Researcher: The target is the tRNA-splicing endonuclease subunit Sen15 domain-containing protein from Wallemia mellicola.

Target sequence: MESTYKFKHIQPYLSKYPKLSLSLFQTYHDLSLSQKWYSIDFIELEELKYVILVGKKTMKHNDTVIIPTNIYDNLSLDLLNNIISSTDYSRDVHYISIVGQDSSCVYYRIQAGLMKPDDLRVL

Starting nanobody, numbered sequentially: QVQLVESGGGLVQAGGSLRLSCAASGFTSSIPVSGWYRQAPGKEREFVAAIIVKNGATYYADSVKGRFTISRDNAKNTVYLQMNSLKPEDTAVYYCAVRLPRTGSTPRLQTYWGQGTQVTVSS

Co-folded model of the target and the binder:
Amino acid sequence: MESTYKFKHIQPYLSKYPKLSLSLFQTYHDLSLSQKWYSIDFIELEELKYVILVGKKTMKHNDTVIIPTNIYDNLSLDLLNNIISSTDYSRDVHYISIVGQDSSCVYYRIQAGLMKPDDLRVL
Amino acid sequence: QVQLVESGGGLVQAGGSLRLSCAASGFTSSIPVSGWYRQAPGKEREFVAAIIVKNGATYYADSVKGRFTISRDNAKNTVYLQMNSLKPEDTAVYYCAVRLPRTGSTPRLQTYWGQGTQVTVSS
């Protein structure tokens, strides 16, 4: 029941953005089922062909922005800066979720005021 | 309250040009992203173009690249879509959209839509 409800919530984005489907699904699954976050919403950045997550770990936490990516995709520093600039979450904490082949998620906090470029090619 | 007013639509022959305008008012924060979408009868609304206000980066749907140009006048809070080499397939209602922080208890982003302007391209 819970898995089915969460699947319906995410399914339109998995279909629309197949290059993101692994990273978006595994990140949502980890936050929702493993970490049991209080709330998770999706934000579609259609201009960037990207979907990010925003949520609260508990009711008392501030919103946290999670940018899902996988180890095989290049998340350029330009794309990352454009994602952050397009959301204008000035008080929110931002993380990148890197999803590996084994479906593990590793989270890295993005430093506020992220600058263009040392051209960061995602390894 | 946020208001978006589109103008510049109309009837044009294939190969012609139109310039759409969208004036935004009633917001209390900077607008991170402004854009254009379109919807043909019986189809879903689709992305056309966007501009990220902070850095001026532009994005286009593949179907309009090279023919359409998005631009912005910061002093007037107005975004433009210059549409050249128009095709019958470009016939649609064109919607201005902005992505803004939602006011109130949830600081999540929300997309606001104009009422749309009809563009009709005859062959």

Modeller: Every structure and effect on binding described here comes from computation rather than experiment.

Researcher: Would the nanobody swap p.Pro107Tyr be expected to raise or lower binding?

Modeller: Neither, most likely. In CDR3, Pro107 rests against target Asp63, whereas tyrosine meets target Asp92, apparently an even trade between loop contacts. The starting design remains the current lead.

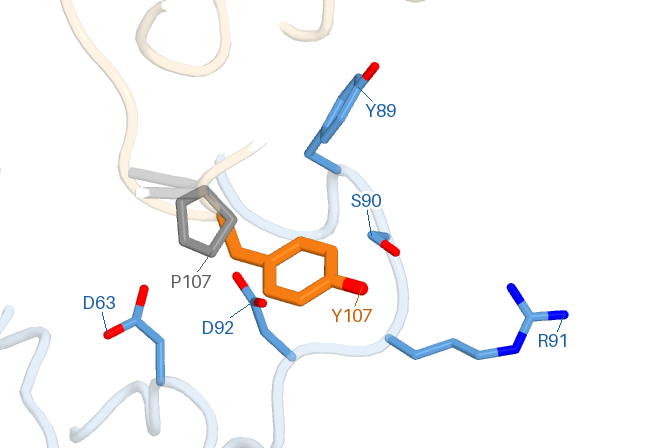
Close-up of p.Pro107Tyr, old side chain gray and new orange, with target residues including Asp63 and Asp92 in blue. Each close-up shows one of several predicted models, with close polar atoms joined by dashes; the text goes by what most predictions agree on, which may be fewer bonds.

Researcher: Characterise the effect of p.Ser30Asn with p.Arg99Lys.

Modeller: Unfavourable: predicted binding suffers. In CDR1, Asn30 loses serine's hydrogen bond to target Asp88. In CDR3, Lys99 keeps arginine's salt bridge to target Glu47. The missing bond may be responsible, but neither swap is isolated.

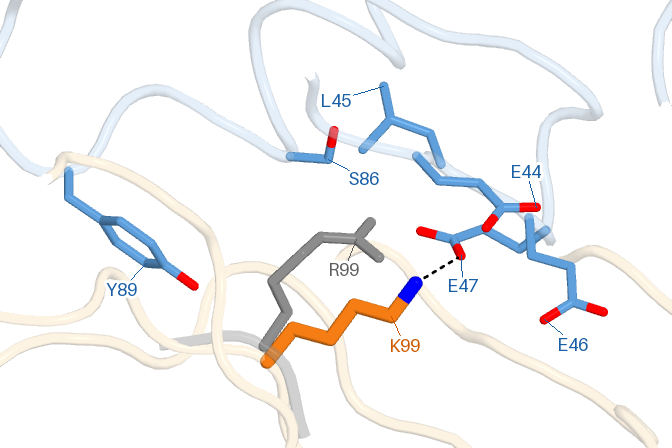
The p.Arg99Lys swap near target Glu47 and Ser86.

Researcher: Does the variant with p.Tyr59Trp and p.Arg108Thr lose affinity?

Modeller: Yes, predicted affinity drops sharply, and no reliable pose emerges. Tyr59 in CDR2 lies against target Glu47 and Leu48 and hydrogen-bonds to target Asn82, while Arg108 in CDR3 forms salt bridges with target Asp41 and Asp63. Tryptophan's bulk or the lost charge could be responsible.

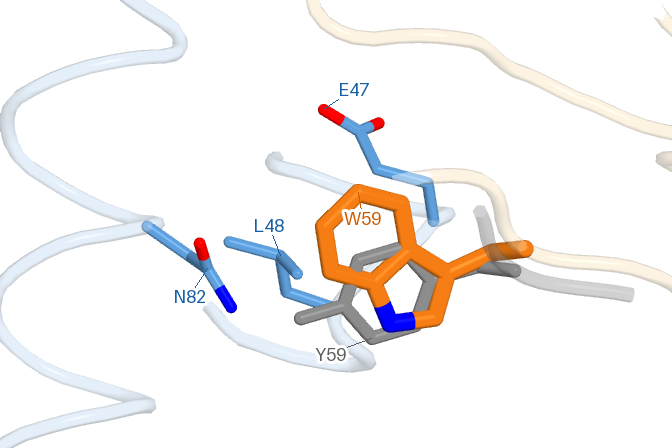
The p.Tyr59Trp swap beside target Glu47, Leu48 and Asn82.

Researcher: In what direction, if any, would p.Pro107Ser with p.Arg108Gly move binding?

Modeller: It is predicted to stay put. Contact with target Asp63 and arginine's salt bridges disappear. Ser107 only grazes target Asp41 and Tyr89, and Gly108 brushes target Ile43, while binder Pro32 gains contact with target Thr87. Those salt bridges seem dispensable, casting suspicion on the previous round's tryptophan. The current lead stands.

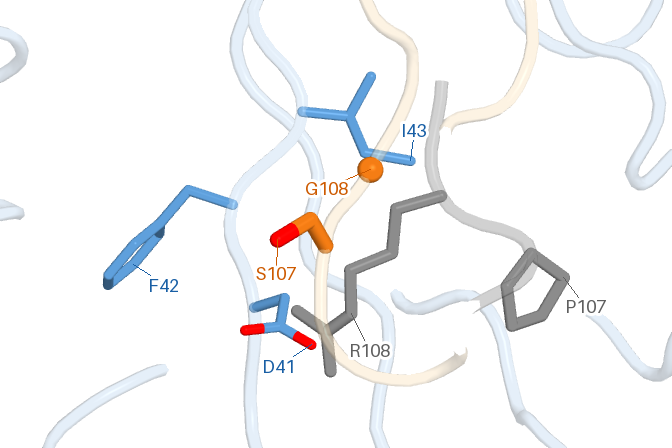
Overlay of p.Pro107Ser and p.Arg108Gly in the new pose, near target Asp41 and Ile43.

Researcher: Explain briefly how p.Ile52Gln changes binding.

Modeller: It severely erodes predicted binding, leaving no dependable pose. Ile52 in CDR2 sits against Asn82 and Ser85 on a target helix. Flexible, polar glutamine probably covers that surface less well than a compact, branched hydrocarbon.

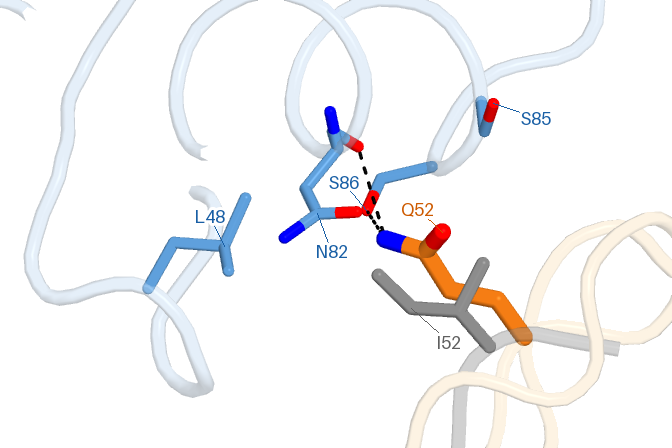
The p.Ile52Gln swap facing target Asn82, Ser85 and Ser86.

Researcher: Would p.Lys54Thr with p.Arg99Leu raise or lower binding?

Modeller: Lower it greatly, most likely, with the nanobody's placement uncertain. Lys54 in CDR2 leans on target Ser85, which threonine may not reach, and leucine cannot reproduce Arg99's salt bridge to target Glu47. Either could matter.

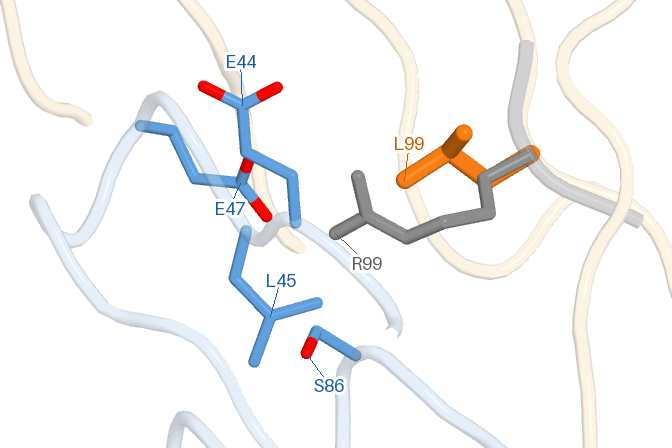
The p.Arg99Leu swap, placed on the earlier pose near target Glu47 and Ser86.

Researcher: Characterise the effect of p.Ile52Met.

Modeller: Unfavourable: modelled binding weakens. Methionine keeps contact with target Asn82 but exchanges target Ser85 for Leu48, and binder Lys54 also leaves that serine. Hydrophobicity alone seems insufficient here, so shape probably counts.

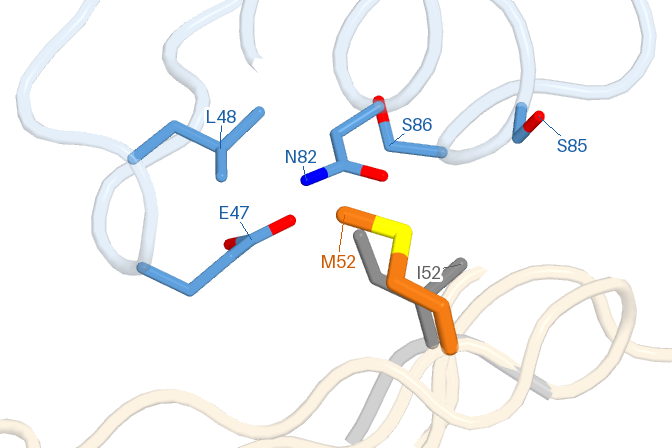
The p.Ile52Met swap among target Leu48, Asn82 and Ser85.

Researcher: Does the variant with p.Arg99Pro and p.Pro107Val lose affinity?

Modeller: Yes, a large loss is predicted, without a trustworthy pose. Proline at 99 removes the charge paired with target Glu47 and may distort CDR3. Valine replaces the proline touching target Asp63, but position 107 has tolerated other swaps, making 99 the likelier cause.

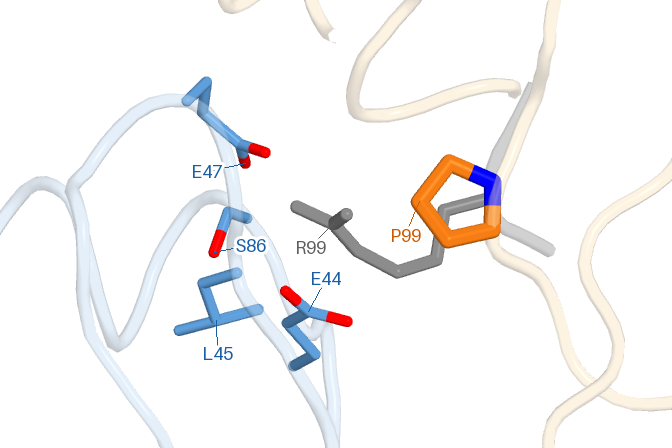
The p.Arg99Pro swap, placed on the earlier pose near target Leu45 and Glu47.

Researcher: In what direction would p.Pro32Leu with p.Leu109Tyr move binding?

Modeller: Upward, by prediction. In CDR1, Leu32 keeps target Ser86 and exchanges Asp88 for Thr87. In CDR3, Tyr109 keeps target Thr87 and reaches Ile43, giving up leucine's packing and backbone hydrogen bond with target Tyr89. The pose shifts: binder Arg99 gains a hydrogen bond to the backbone of target Ser86, and binder Arg108 meets target Asp88. The larger side chains may seat the nanobody better, though their contributions cannot be separated. Both enter the current lead.

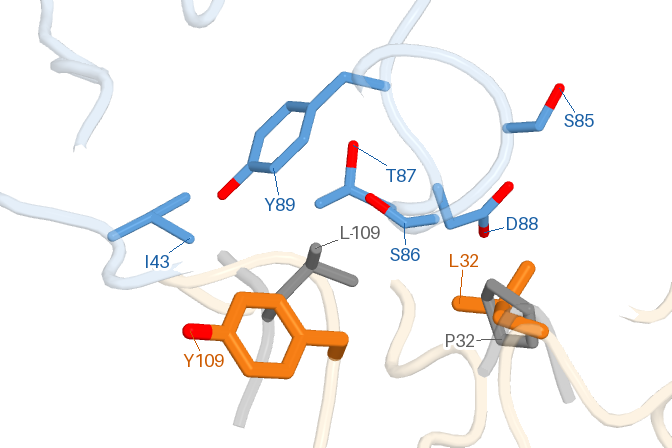
The p.Pro32Leu and p.Leu109Tyr swaps around target Ile43, Ser86 and Thr87.

Researcher: Explain how p.Leu32Tyr with p.Tyr59Asp changes binding.

Modeller: It badly erodes computed binding, and no convincing complex forms. Tyrosine may crowd Leu32's place against target Ser86 and Thr87. Aspartate removes the ring covering target Glu47 and Leu48 and may be too short to replace it.

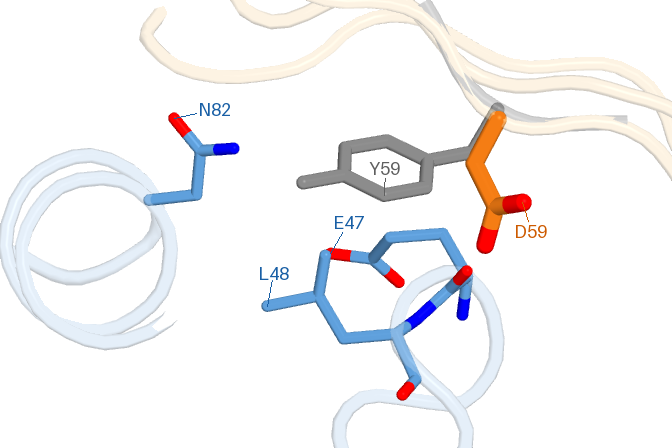
The p.Tyr59Asp swap, placed on the earlier pose beside target Glu47, Leu48 and Asn82.

Researcher: Relative to the current lead, would p.Arg108Asp raise or lower binding?

Modeller: Neither is expected. Arginine's salt bridge to target Asp63 and contacts with target Asp88 and Tyr89 give way to aspartate touching target Ile43. The pose shifts, and binder Arg102 takes over at target Asp63 and Tyr89, plausibly compensating. The swap is not kept.

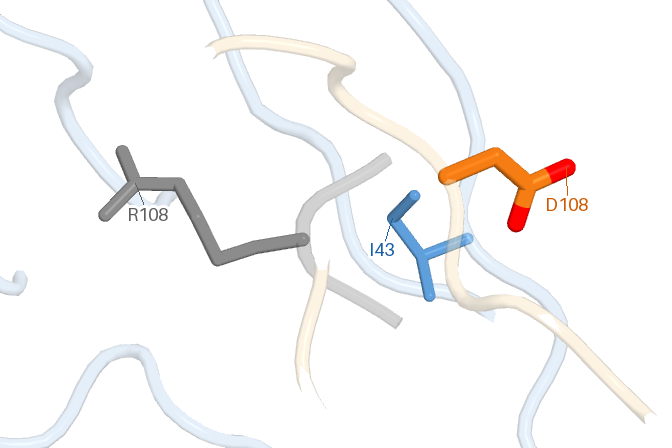
Overlay of p.Arg108Asp in the new pose, beside target Ile43.

Researcher: Characterise the effect of p.Tyr59Val with p.Arg99Trp.

Modeller: Strongly unfavourable in the prediction, with the pose unresolved. Valine lacks tyrosine's reach and the hydroxyl for bonding to target Asn82. Tryptophan puts a neutral ring where Arg99 engages target Glu47 and Ser86. Both may contribute.

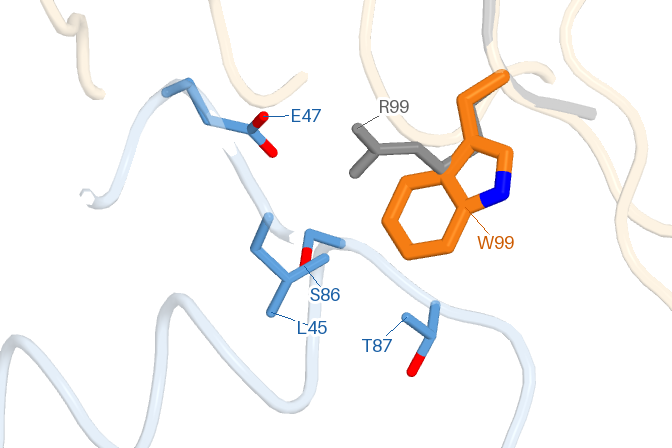
The p.Arg99Trp swap, placed on the earlier pose near target Glu47 and Ser86.

Researcher: Does the variant with p.Arg99Pro and p.Tyr109His lose affinity?

Modeller: Yes, modelled affinity falls steeply, and no credible pose remains. The salt bridge to target Glu47 again becomes impossible, and histidine offers less surface than tyrosine for target Ile43 and Thr87. The recurring losses implicate position 99, though it never changes alone.

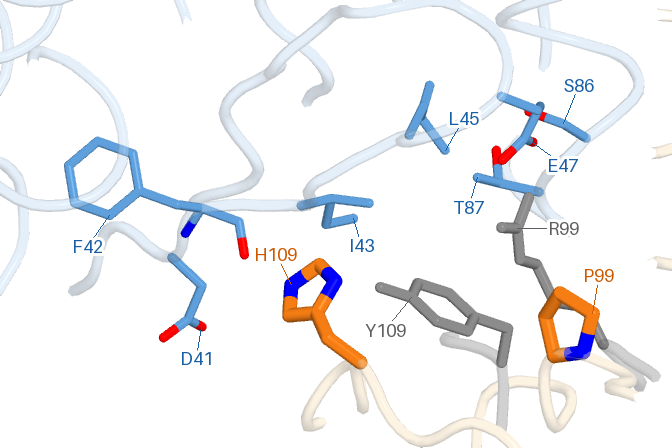
The p.Arg99Pro and p.Tyr109His swaps, placed on the earlier pose near target Ile43, Glu47 and Thr87.

Researcher: In what direction would p.Tyr59Glu move binding?

Modeller: Upward, as modelled. Glutamate stays against target Glu47 and Leu48 but loses the hydrogen bond to target Asn82. Binder Ile52 gains target Ser86 as binder Leu32 loses it, and binder Arg108 leaves target Asp88. These contacts do not readily explain a gain, especially with two acids adjacent, but the ring and its hydrogen bond appear unnecessary. Glu59 joins the current lead.

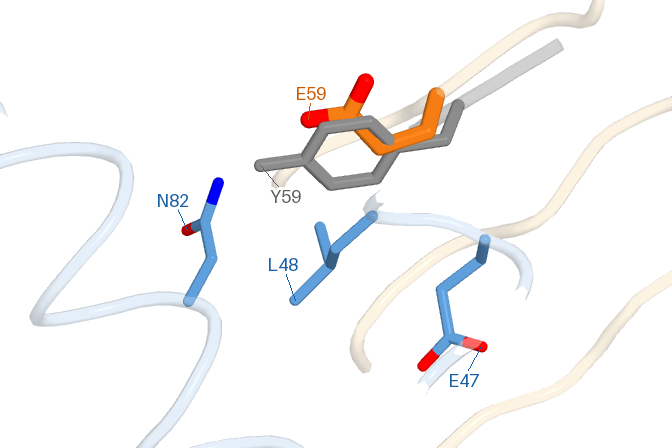
The p.Tyr59Glu swap beside target Glu47, Leu48 and Asn82.

Researcher: Explain how p.Val33Arg with p.Ile52Leu changes binding.

Modeller: It heavily erodes predicted binding, leaving the pose in doubt. Val33 in CDR1 touches target Ser86, and Ile52 covers target Asn82, Ser85 and Ser86. Arginine may be too large against this helix, and leucine's different branching may fit poorly.

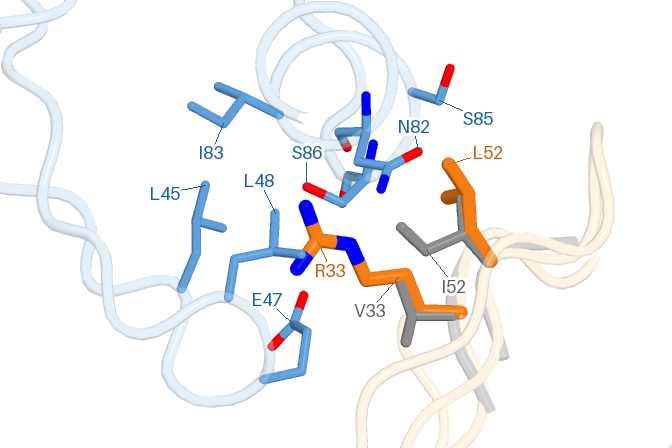
The p.Val33Arg and p.Ile52Leu swaps, placed on the earlier pose by target Asn82, Ser85 and Ser86.

Researcher: Would p.Glu59Leu with p.Gly104Tyr raise or lower binding?

Modeller: Raise it greatly, the prediction says, so both are kept. Leu59 retains target Glu47 and Leu48, plausibly relieving charge repulsion and suiting the hydrophobic neighbour. Position 104 in CDR3 makes no lasting target contact before or after, but tyrosine could reshape the loop, so neither swap gets sole credit.

Binder Leu32 regains target Ser86, framework Tyr37 meets target Glu46, and binder Asn55 hydrogen-bonds to target Ser85. Meanwhile, binder Ile52 and Arg99 release target Ser86, and binder Asp62 loses a salt bridge to target Lys49.

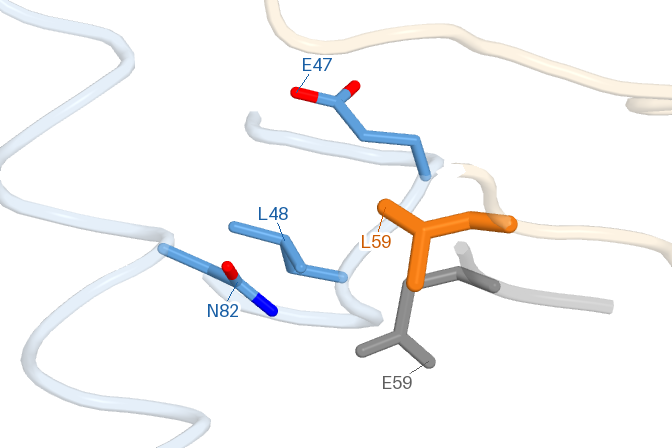
The p.Glu59Leu swap beside target Glu47, Leu48 and Asn82.

Researcher: Which design comes out best overall?

Modeller: The one carrying p.Pro32Leu, p.Tyr59Leu, p.Gly104Tyr and p.Leu109Tyr, predicted to bind far better than the start: QVQLVESGGGLVQAGGSLRLSCAASGFTSSILVSGWYRQAPGKEREFVAAIIVKNGATLYADSVKGRFTISRDNAKNTVYLQMNSLKPEDTAVYYCAVRLPRTYSTPRYQTYWGQGTQVTVSS

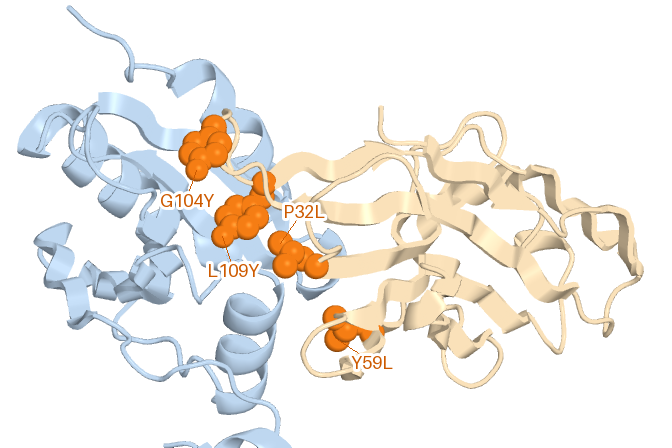
The final complex, target pale blue and nanobody pale orange, with side chains that differ from the start as orange spheres.

Researcher: What does this target want from a binder?

Modeller: The predictions favour close packing on the target's Asn82 to Thr87 stretch, through binder Leu32, Val33 and especially Ile52, with hydrogen bonds from Lys54 and Asn55. Around target Glu46, Glu47 and Leu48, they favour Arg99's positive charge alongside packing from Tyr37, Phe47, Ala50 and Leu59. Tyrosine at 109, introduced with Leu32, extends coverage to target Ile43 and Val54 and hydrogen-bonds to target Asp88 and Asp92.

Binder positions 107 and 108 appear tolerant, and 59 needs no ring, although tryptophan, aspartate and valine there fare badly in paired swaps. The predictions argue against replacing Ile52, even with hydrophobic methionine, and, on paired evidence only, against replacing Arg99 or putting very bulky residues at 32 and 33.